# Redesigning a Helical Minibinder Against a Glyoxalase

The target is a glyoxalase from Alphaproteobacteria, and the binder is a helical minibinder of 67 residues.

Target sequence: MAETFLYLTLGINDVTRAARFYDAALAPLGLVRRATKDTEIGYAHPSDRRARLWITLPHDGNPATVGNGSMPALIAPSKDAVQAFHRTALLAGGTDEGAPGLRPYGPGFYAAFVRDPDGNKVSAVHEGTTDSGD

Starting binder sequence: GEEEEKELIEIVRFLFEQAKKLGDAKEKFEKAKKRLKDLEKEGAEEMEFLAVINEVAAEFARAEAAQ

Predicted structure:
């Protein structure tokens, strides 16, 4: 089946600060740095053929801003990974936007939501079979 | 800074406790704890602590593939 996204890019305003956040938050999801450059860093699962999530200083030199309503949803391999994503994101300077828990977006949709230090909203989601109380 | 370093150390410790749940983290957890203590004693740069985090991320990916 064809891939829908080649990659996604999120604008940030401080590469070191953003790297600290994303290095930590993405680790429980198994995402590693694939590329490290002066103005941008790319993350992917080691099995990916390319970086899938980029954090970058905007190319036009203006401050990064957040598109209201934009939110990438990252794949989490387990509920434990969703919980660890949320905890590490908060420890690394993120903001709580929704504690780990079930959401009414399909069977077993277990998610957590945070904002990075630049205000980008990001989620980690585990889609699995769970009991009806989830 | 020193506050960010403390945050990174706390993050690494938390990540290894989570990796321990994956069943192959015991030996790597002990090695990481020793490496963190060595880095703290040496007054290492933030970049070196971030490298430890990236190594832990690779362990999560490897453990997930094995299961």
């Amino acid at each position: 089946m064809a891939e829908t996204f080649l990659y996604l890019t999120l604008g940030i305003n401080d590469v070191t600060r953003a790297a600290r956040f994303y290095d930590a938050a993405l680790a429980p999801l198994g995402l590693v740095r694939r590329a490290t450059k002066d103005t941008e860093i790319g993350y992917a699962h080691p099995s990916d053929r390319r970086a899938r999530l980029w954090i970058t200083l905007p190319h036009d030199g203006n401050p990064a801003t957040v598109g209201n309503g934009s939110m990438p949803a990252l794949i989490a391999p387990s509920k434990d990974a969703v919980q660890a994503f949320h905890r590490t994101a908060l420890l690394a300077g993120g903001t709580d936007e929704g504690a780990p828990g079930l959401r009414p977006y399909g069977p077993g949709f277990y998610a957590a939501f945070v904002r990075d230090p630049d205000g980008n909203k990001v989620s980690a989601v585990h889609e699995g079979t769970t009991d009806s109380g989830d | 800074g020193e506050e960010e370093e403390k945050e990174l150390i706390e993050i690494v410790r938390f990540l290894f406790e989570q990796a321990k749940k994956l069943g192959d983290a015991k030996e790597k957890f002990e090695k990481a704890k020793k490496r963190l203590k060595d880095l703290e004693k040496e007054g290492a740069e933030e970049m070196e602590f971030l490298a430890v985090i990236n190594e832990v991320a690779a362990e999560f990916a490897r453990a997930e593939a094995a299961q």

The structures and outcomes below were all computed, and no affinity was measured.

## 1. Glu7, Lys21 and Ala57

The edits were arginine in place of Glu7, arginine in place of Lys21 and lysine in place of Ala57. On the binder's first helix, Glu7 and Lys21 only grazed the target's Leu91 and Asp80. Ala57, on the third helix, sat against the target's Ala27. Against the working design, this variant was predicted to lose on binding, so the starting binder stayed in place. The variant's contacts could not be modelled reliably. Lysine may have been too long and too charged for the spot beside Ala27.

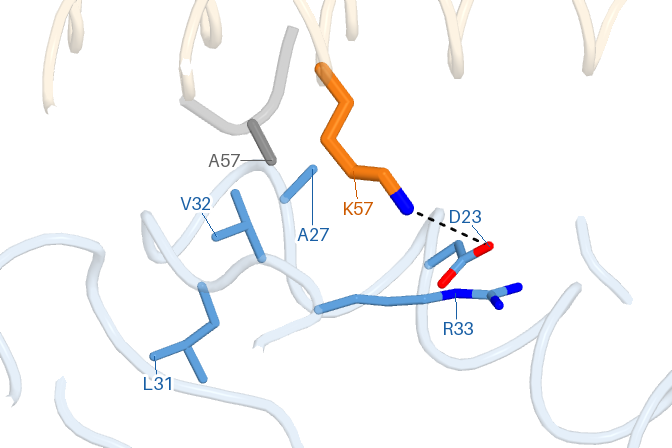
Lysine (orange) in place of the binder's Ala57 (gray), with the target's Asp23, Ala27, Leu31, Val32 and Arg33 in blue. Only one of the repeated predictions is pictured each time, with dashes for its possible hydrogen bonds; the text follows the consensus of the predictions, so the two can differ.

## 2. Glu4, Ala61 and Glu64

Here glutamine stood in place of Glu4, valine in place of Ala61 and lysine in place of Glu64. Glu4 had lain against the target's Arg20, Ala61 against Gly30 and Pro46, and Glu64 against Pro77. For this variant, predicted affinity relative to the working design fell, and the edits were dropped. No trustworthy new contacts emerged. One plausible cause is that glutamine lacks the negative charge that Glu4 offered Arg20.

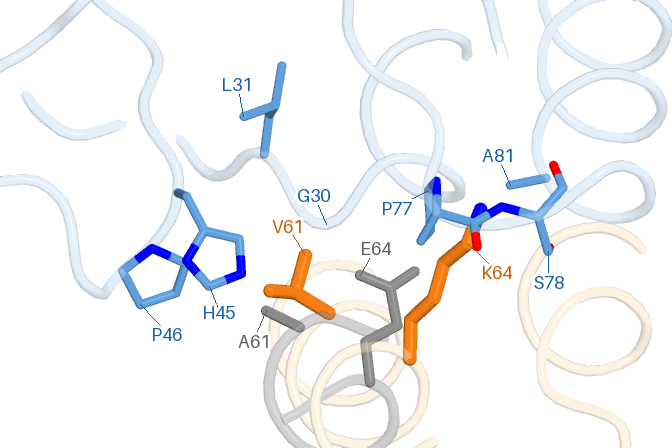
Valine in place of Ala61 and lysine in place of Glu64, laid onto the earlier design's pose, with the target's Gly30, Leu31, Pro46 and Pro77 among the residues drawn.

## 3. Phe14, Leu50 and Glu64

The edits were methionine in place of Phe14, arginine in place of Leu50 and leucine in place of Glu64. Phe14 had covered the target's Ala84, Arg87 and Thr88; Leu50 had rested on Arg20, and Glu64 on Pro77. Of the two, the better predicted binder was the working design, which was kept. The variant's own interface remained uncertain. Arginine at position 50 probably brought a second positive charge close to Arg20.

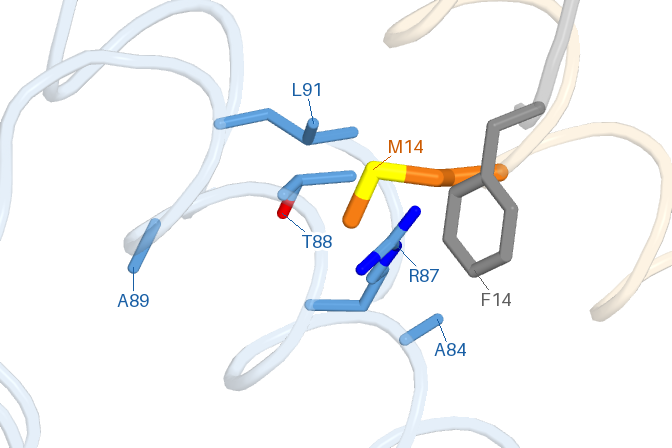
Methionine in place of Phe14, laid onto the earlier design's pose, with the target's Ala84, Arg87, Thr88, Ala89 and Leu91.

## 4. Glu4, Glu10 and Asn54

This variant carried lysine in place of Glu4, arginine in place of Glu10 and aspartate in place of Asn54. Glu4 had touched the target's Arg20 and Glu10 its Leu91. The side chain of Asn54 had hydrogen-bonded to the backbone of Arg33. Under these edits, predicted affinity went down, and the working design stood. The new contacts were not resolved with any confidence. Lysine at position 4 would be expected to repel Arg20.

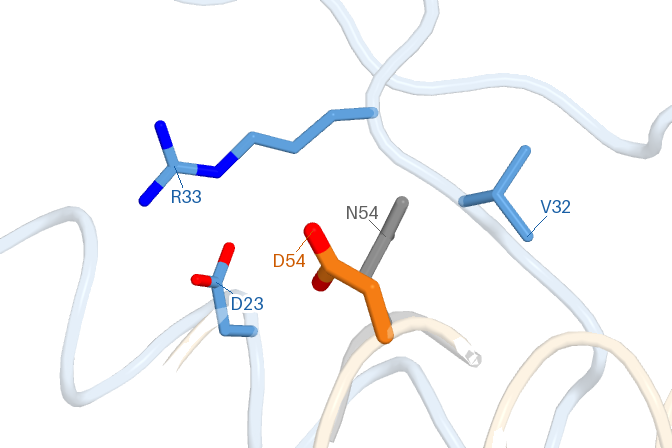
Aspartate in place of Asn54, laid onto the earlier design's pose, with the target's Asp23, Val32 and Arg33.

## 5. Glu7 and Phe14

Leucine took the place of Glu7 and tyrosine the place of Phe14. Glu7 had made only slight contact with the target's Leu91, while Phe14 had covered Ala84, Arg87 and Thr88. Against the working design, the variant was predicted to lose on binding, and neither edit was retained. Its placement on the target was unreliable. Tyrosine keeps the aromatic ring, so the known contacts do not explain the loss.

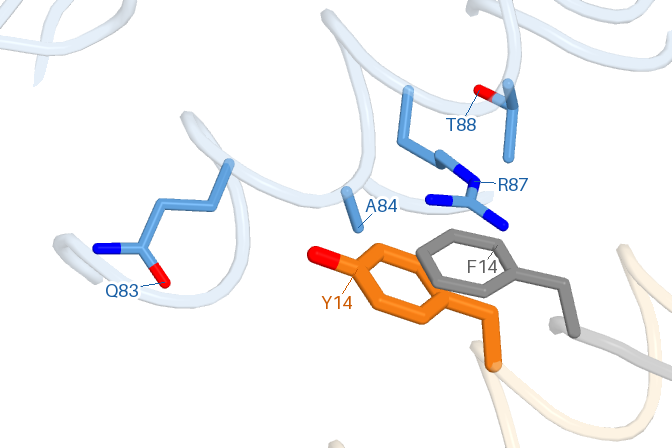
Tyrosine in place of Phe14, with the target's Gln83, Ala84, Arg87 and Thr88.

## 6. Glu46, Asn54 and Ala58

The edits were aspartate in place of Glu46, tryptophan in place of Asn54 and arginine in place of Ala58. Glu46 had formed a salt bridge with the target's Arg20, Asn54 had bonded to the backbone of Arg33, and Ala58 had lightly brushed Val32. For this variant, predicted affinity fell relative to the working design, which did not change. The model gave no dependable view of the altered contacts. Aspartate keeps the charge but is shorter, and so may have reached Arg20 less well.

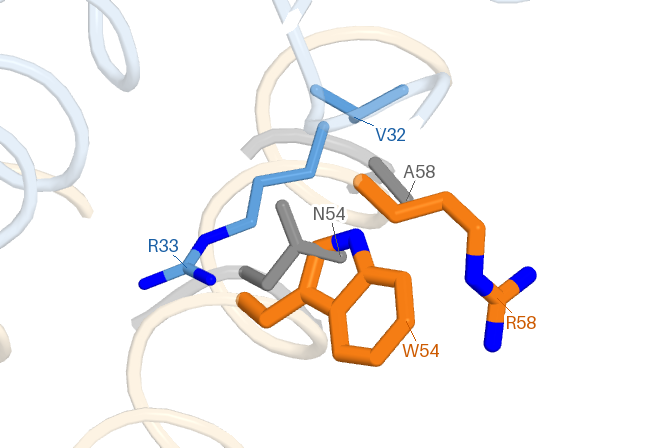
Tryptophan in place of Asn54 and arginine in place of Ala58, laid onto the earlier design's pose, with the target's Val32 and Arg33.

## 7. Glu7, Leu50 and Phe60

Tyrosine replaced Glu7, methionine replaced Leu50 and tryptophan replaced Phe60. Glu7 had grazed the target's Leu91, Leu50 had rested on Arg20, and Phe60 had lain over Ala27 and Pro28. Of the two, the better predicted binder was the working design, and it was carried on. The replacements' contacts could not be read with confidence. Tryptophan, larger than phenylalanine, may have been too bulky for position 60.

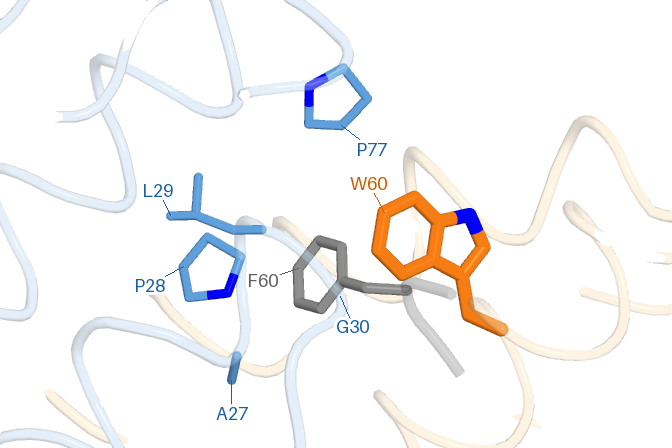
Tryptophan in place of Phe60, with the target's Ala27, Pro28, Leu29, Gly30 and Pro77.

## 8. Phe14, Asn54 and Glu64

The edits were tyrosine in place of Phe14, glutamine in place of Asn54 and glutamine in place of Glu64. The old residues had touched, in turn, the target's Ala84, Arg87 and Thr88; Arg33, including a bond to its backbone; and Pro77. Under these edits, predicted affinity went up, and all three joined the working design. Tyr14 kept its predecessor's contacts. Gln54 kept the bond to Arg33's backbone and added one to Asp23, while Gln64 gained one to the backbone of Pro28. Gln18 lost its contact with Ala84. The added hydrogen bonds may account for the gain, though the edits were not separated.

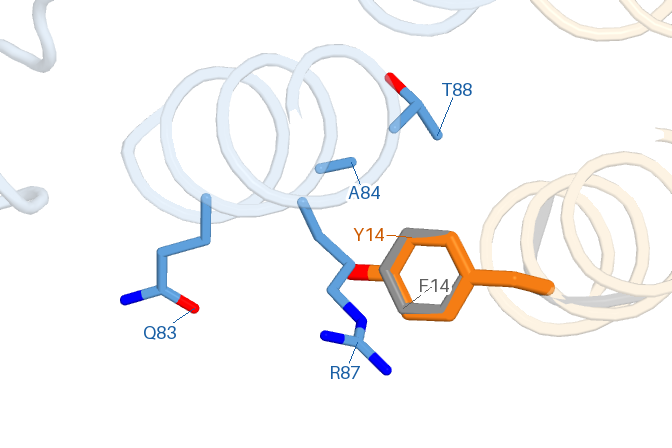
Tyrosine in place of Phe14, with the target's Gln83, Ala84, Arg87 and Thr88.

## 9. Ala57, Ala58 and Ala61

Valine stood in place of Ala57, serine in place of Ala58 and glycine in place of Ala61. These small residues of the third helix had met the target at Ala27, at the edge of Val32, and at Gly30 and Pro46. Against the working design, the variant was predicted to lose on binding, and the alanines were kept. No clear interface was modelled for it. Valine's extra bulk may have crowded Ala27.

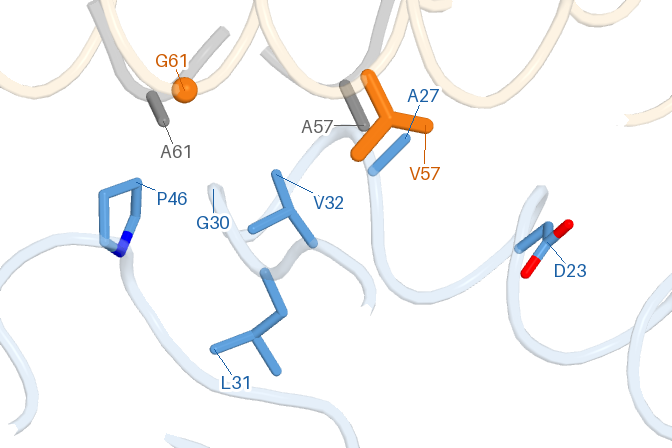
Valine in place of Ala57 and glycine in place of Ala61, laid onto the earlier design's pose, with the target's Ala27, Gly30, Val32 and Pro46 among the residues drawn.

## 10. Val12, Lys33 and Phe60

The edits were leucine in place of Val12, phenylalanine in place of Lys33 and tyrosine in place of Phe60. Val12 and Lys33 had no steady contact with the target; Phe60 had covered Ala27 and Pro28. For this variant, predicted affinity rose by a large margin, and it became the working design. Tyr60 held the same two residues. Ile11 gained contact with Thr88, while Leu15 lost Ala27. These small shifts do not explain so large a gain.

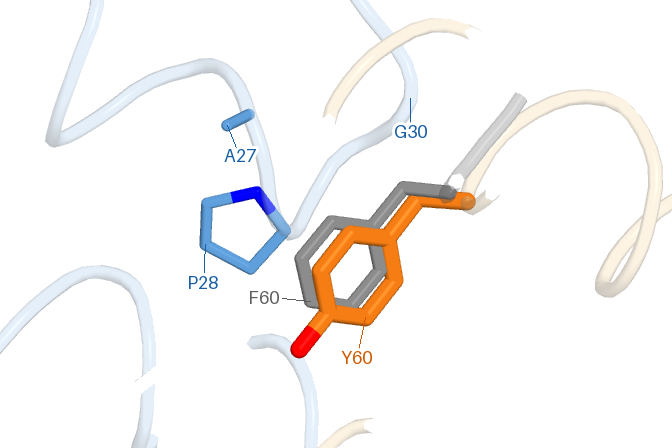
Tyrosine in place of Phe60, with the target's Ala27, Pro28 and Gly30.

## 11. Leu15, Gln54 and Ala58

Phenylalanine replaced Leu15, serine replaced Gln54 and histidine replaced Ala58. Leu15 had rested on the target's Pro28 and Thr88, Gln54 had bonded to the backbone of Arg33, and Ala58 had skimmed Val32. Of the two, the better predicted binder was the working design, by a wide margin, and it was retained. The variant's contacts stayed unclear. Phenylalanine may have been too large for the space Leu15 filled.

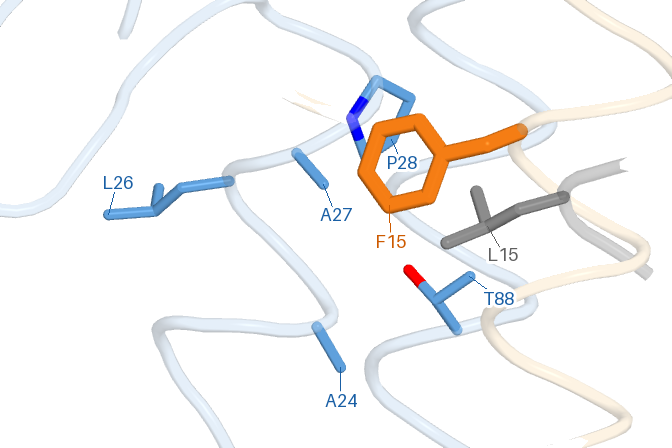
Phenylalanine in place of Leu15, laid onto the earlier design's pose, with the target's Ala24, Leu26, Ala27, Pro28 and Thr88.

## 12. Ile53, Gln54 and Tyr60

This variant had alanine in place of Ile53, leucine in place of Gln54 and glutamate in place of Tyr60. Ile53 had lain against the target's Asp23, Gln54 had bonded to Arg33's backbone, and Tyr60 had covered Ala27 and Pro28. Under these edits, predicted affinity dropped sharply, and none was adopted. The new arrangement could not be trusted in detail. Leucine's side chain cannot form the hydrogen bond that Gln54 made, which probably contributed.

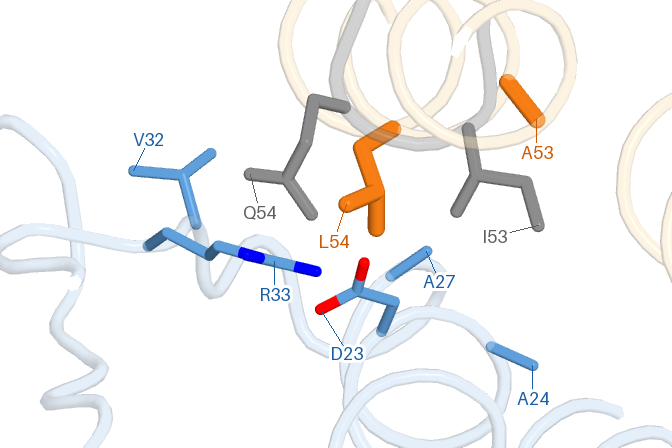
Leucine in place of Gln54 and alanine in place of Ile53, laid onto the earlier design's pose, with the target's Asp23, Ala24, Ala27, Val32 and Arg33.

## 13. Glu4, Glu7 and Leu15

Glutamine stood in place of Glu4, leucine in place of Glu7 and valine in place of Leu15. Glu4 had touched the target's Arg20, Glu7 the margin of Leu91, and Leu15 both Pro28 and Thr88. Against the working design, the variant was predicted to lose heavily on binding, and the design was left alone. Its contacts were not reliably placed. Valine is shorter than leucine and may have filled the space at position 15 poorly.

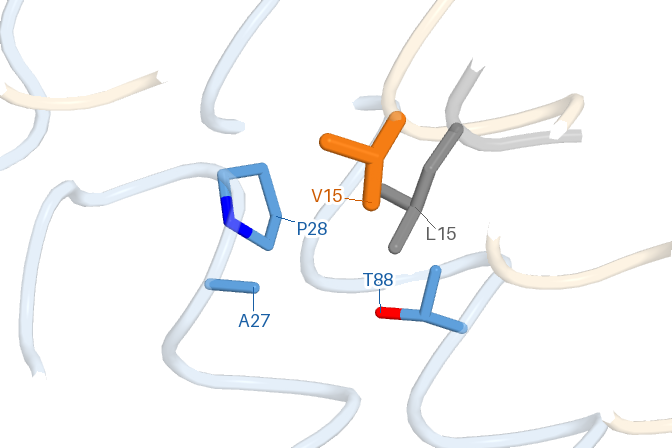
Valine in place of Leu15, laid onto the earlier design's pose, with the target's Ala27, Pro28 and Thr88.

## 14. Ala25 and Phe49

The edits were proline in place of Ala25, in a loop, and leucine in place of Phe49, on the third helix. Neither old residue had steady contact with the target. For this variant, predicted affinity rose relative to the working design, and both edits were carried forward. The new residues did not touch the target either, so contacts do not explain the gain. Proline may have helped by stiffening the loop.

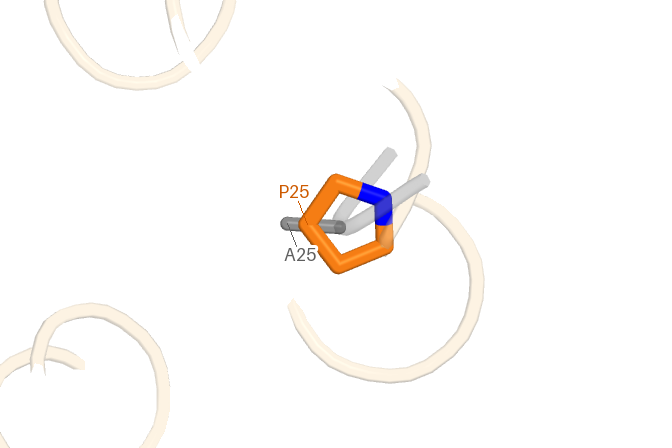
Proline in place of Ala25, with no target residue close enough to be drawn.

## 15. Glu17 and Phe29

Lysine replaced Glu17 on the first helix, and leucine replaced Phe29 on the second. Neither old residue had steadily met the target. Of the two, neither was predicted to be the better binder, and the working design was kept without these edits. The new residues also stayed clear of the target. Leu15 regained contact with Ala27, but with no clear predicted benefit.

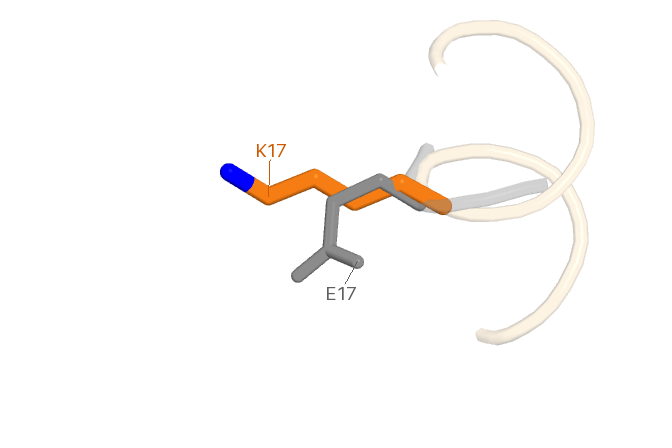
Lysine in place of Glu17, with no target residue close enough to be drawn.

## 16. Leu15, Gln54 and Gln64

The edits were lysine in place of Leu15, asparagine in place of Gln54 and arginine in place of Gln64. Leu15 had rested on the target's Pro28 and Thr88. Gln54 had bonded to the backbone of Arg33, and Gln64 to that of Pro28. Under these edits, predicted affinity went down sharply, and the working design held. The variant's interface was not confidently modelled. Lysine probably suited position 15 badly, placing a charge where a nonpolar side chain had packed.

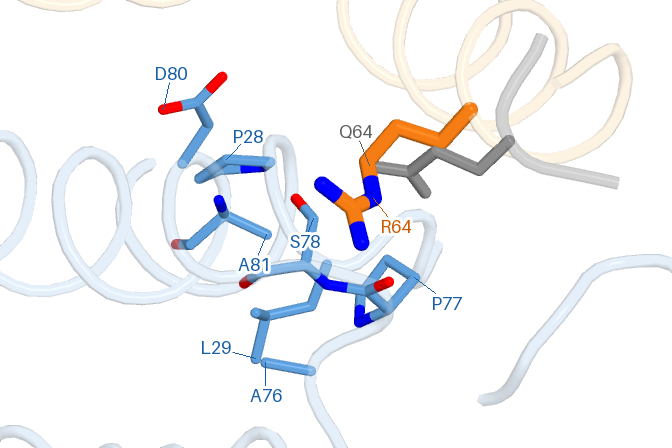
Arginine in place of Gln64, laid onto the earlier design's pose, with the target's Pro28, Pro77, Asp80 and Ala81 among the residues drawn.

## The best design

The best predicted binder was the working design set by variant 14, expected to bind far better than the start.

Final binder sequence: GEEEEKELIEILRYLFEQAKKLGDPKEKFEKAFKRLKDLEKEGAEEMELLAVIQEVAAEYARAQAAQ

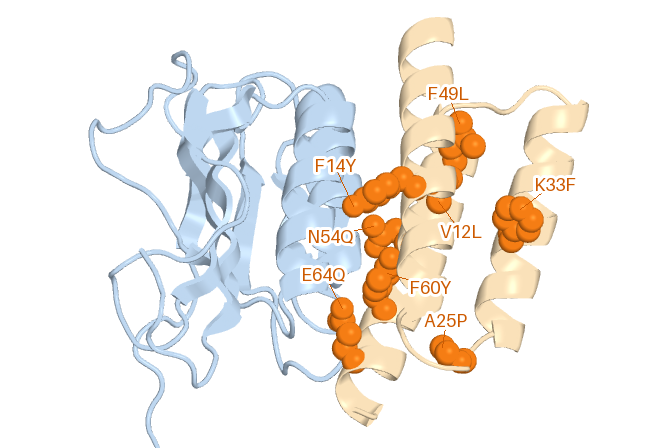
The whole final complex, with the target in pale blue, the binder in pale orange and the side chains that differ from the start as orange spheres.

## What this target wants from a binder

The predictions favor two binder helices, the first and third, laid across the target. Around the target's Arg20 they favor negative charge: Glu4 and Glu46 both sat there, and every variant that changed either one lost. Leu50 lay beside them, and neither arginine nor methionine served in its place.

Position 15 favored leucine; phenylalanine, valine and lysine all appeared in variants that fell far behind. Positions 14 and 60 favored an aromatic ring. Tyrosine was accepted at both, although it also appeared at 14 in one losing variant. Methionine at 14, and tryptophan or glutamate at 60, came only with losses.

Positions 54 and 64 favored glutamine, whose side chain bonded to the backbones of Arg33 and Pro28. Positions 57, 58 and 61 favored alanine, since larger side chains, and glycine at 61, came only with losses.

What to avoid, then, is positive charge near Arg20, and bulk or charge where small or nonpolar residues pack. Most edits were tried together, so these lessons describe patterns rather than proven single effects. Some predicted gains also came with edits that never touched the target, a reminder that contacts alone do not tell the whole story.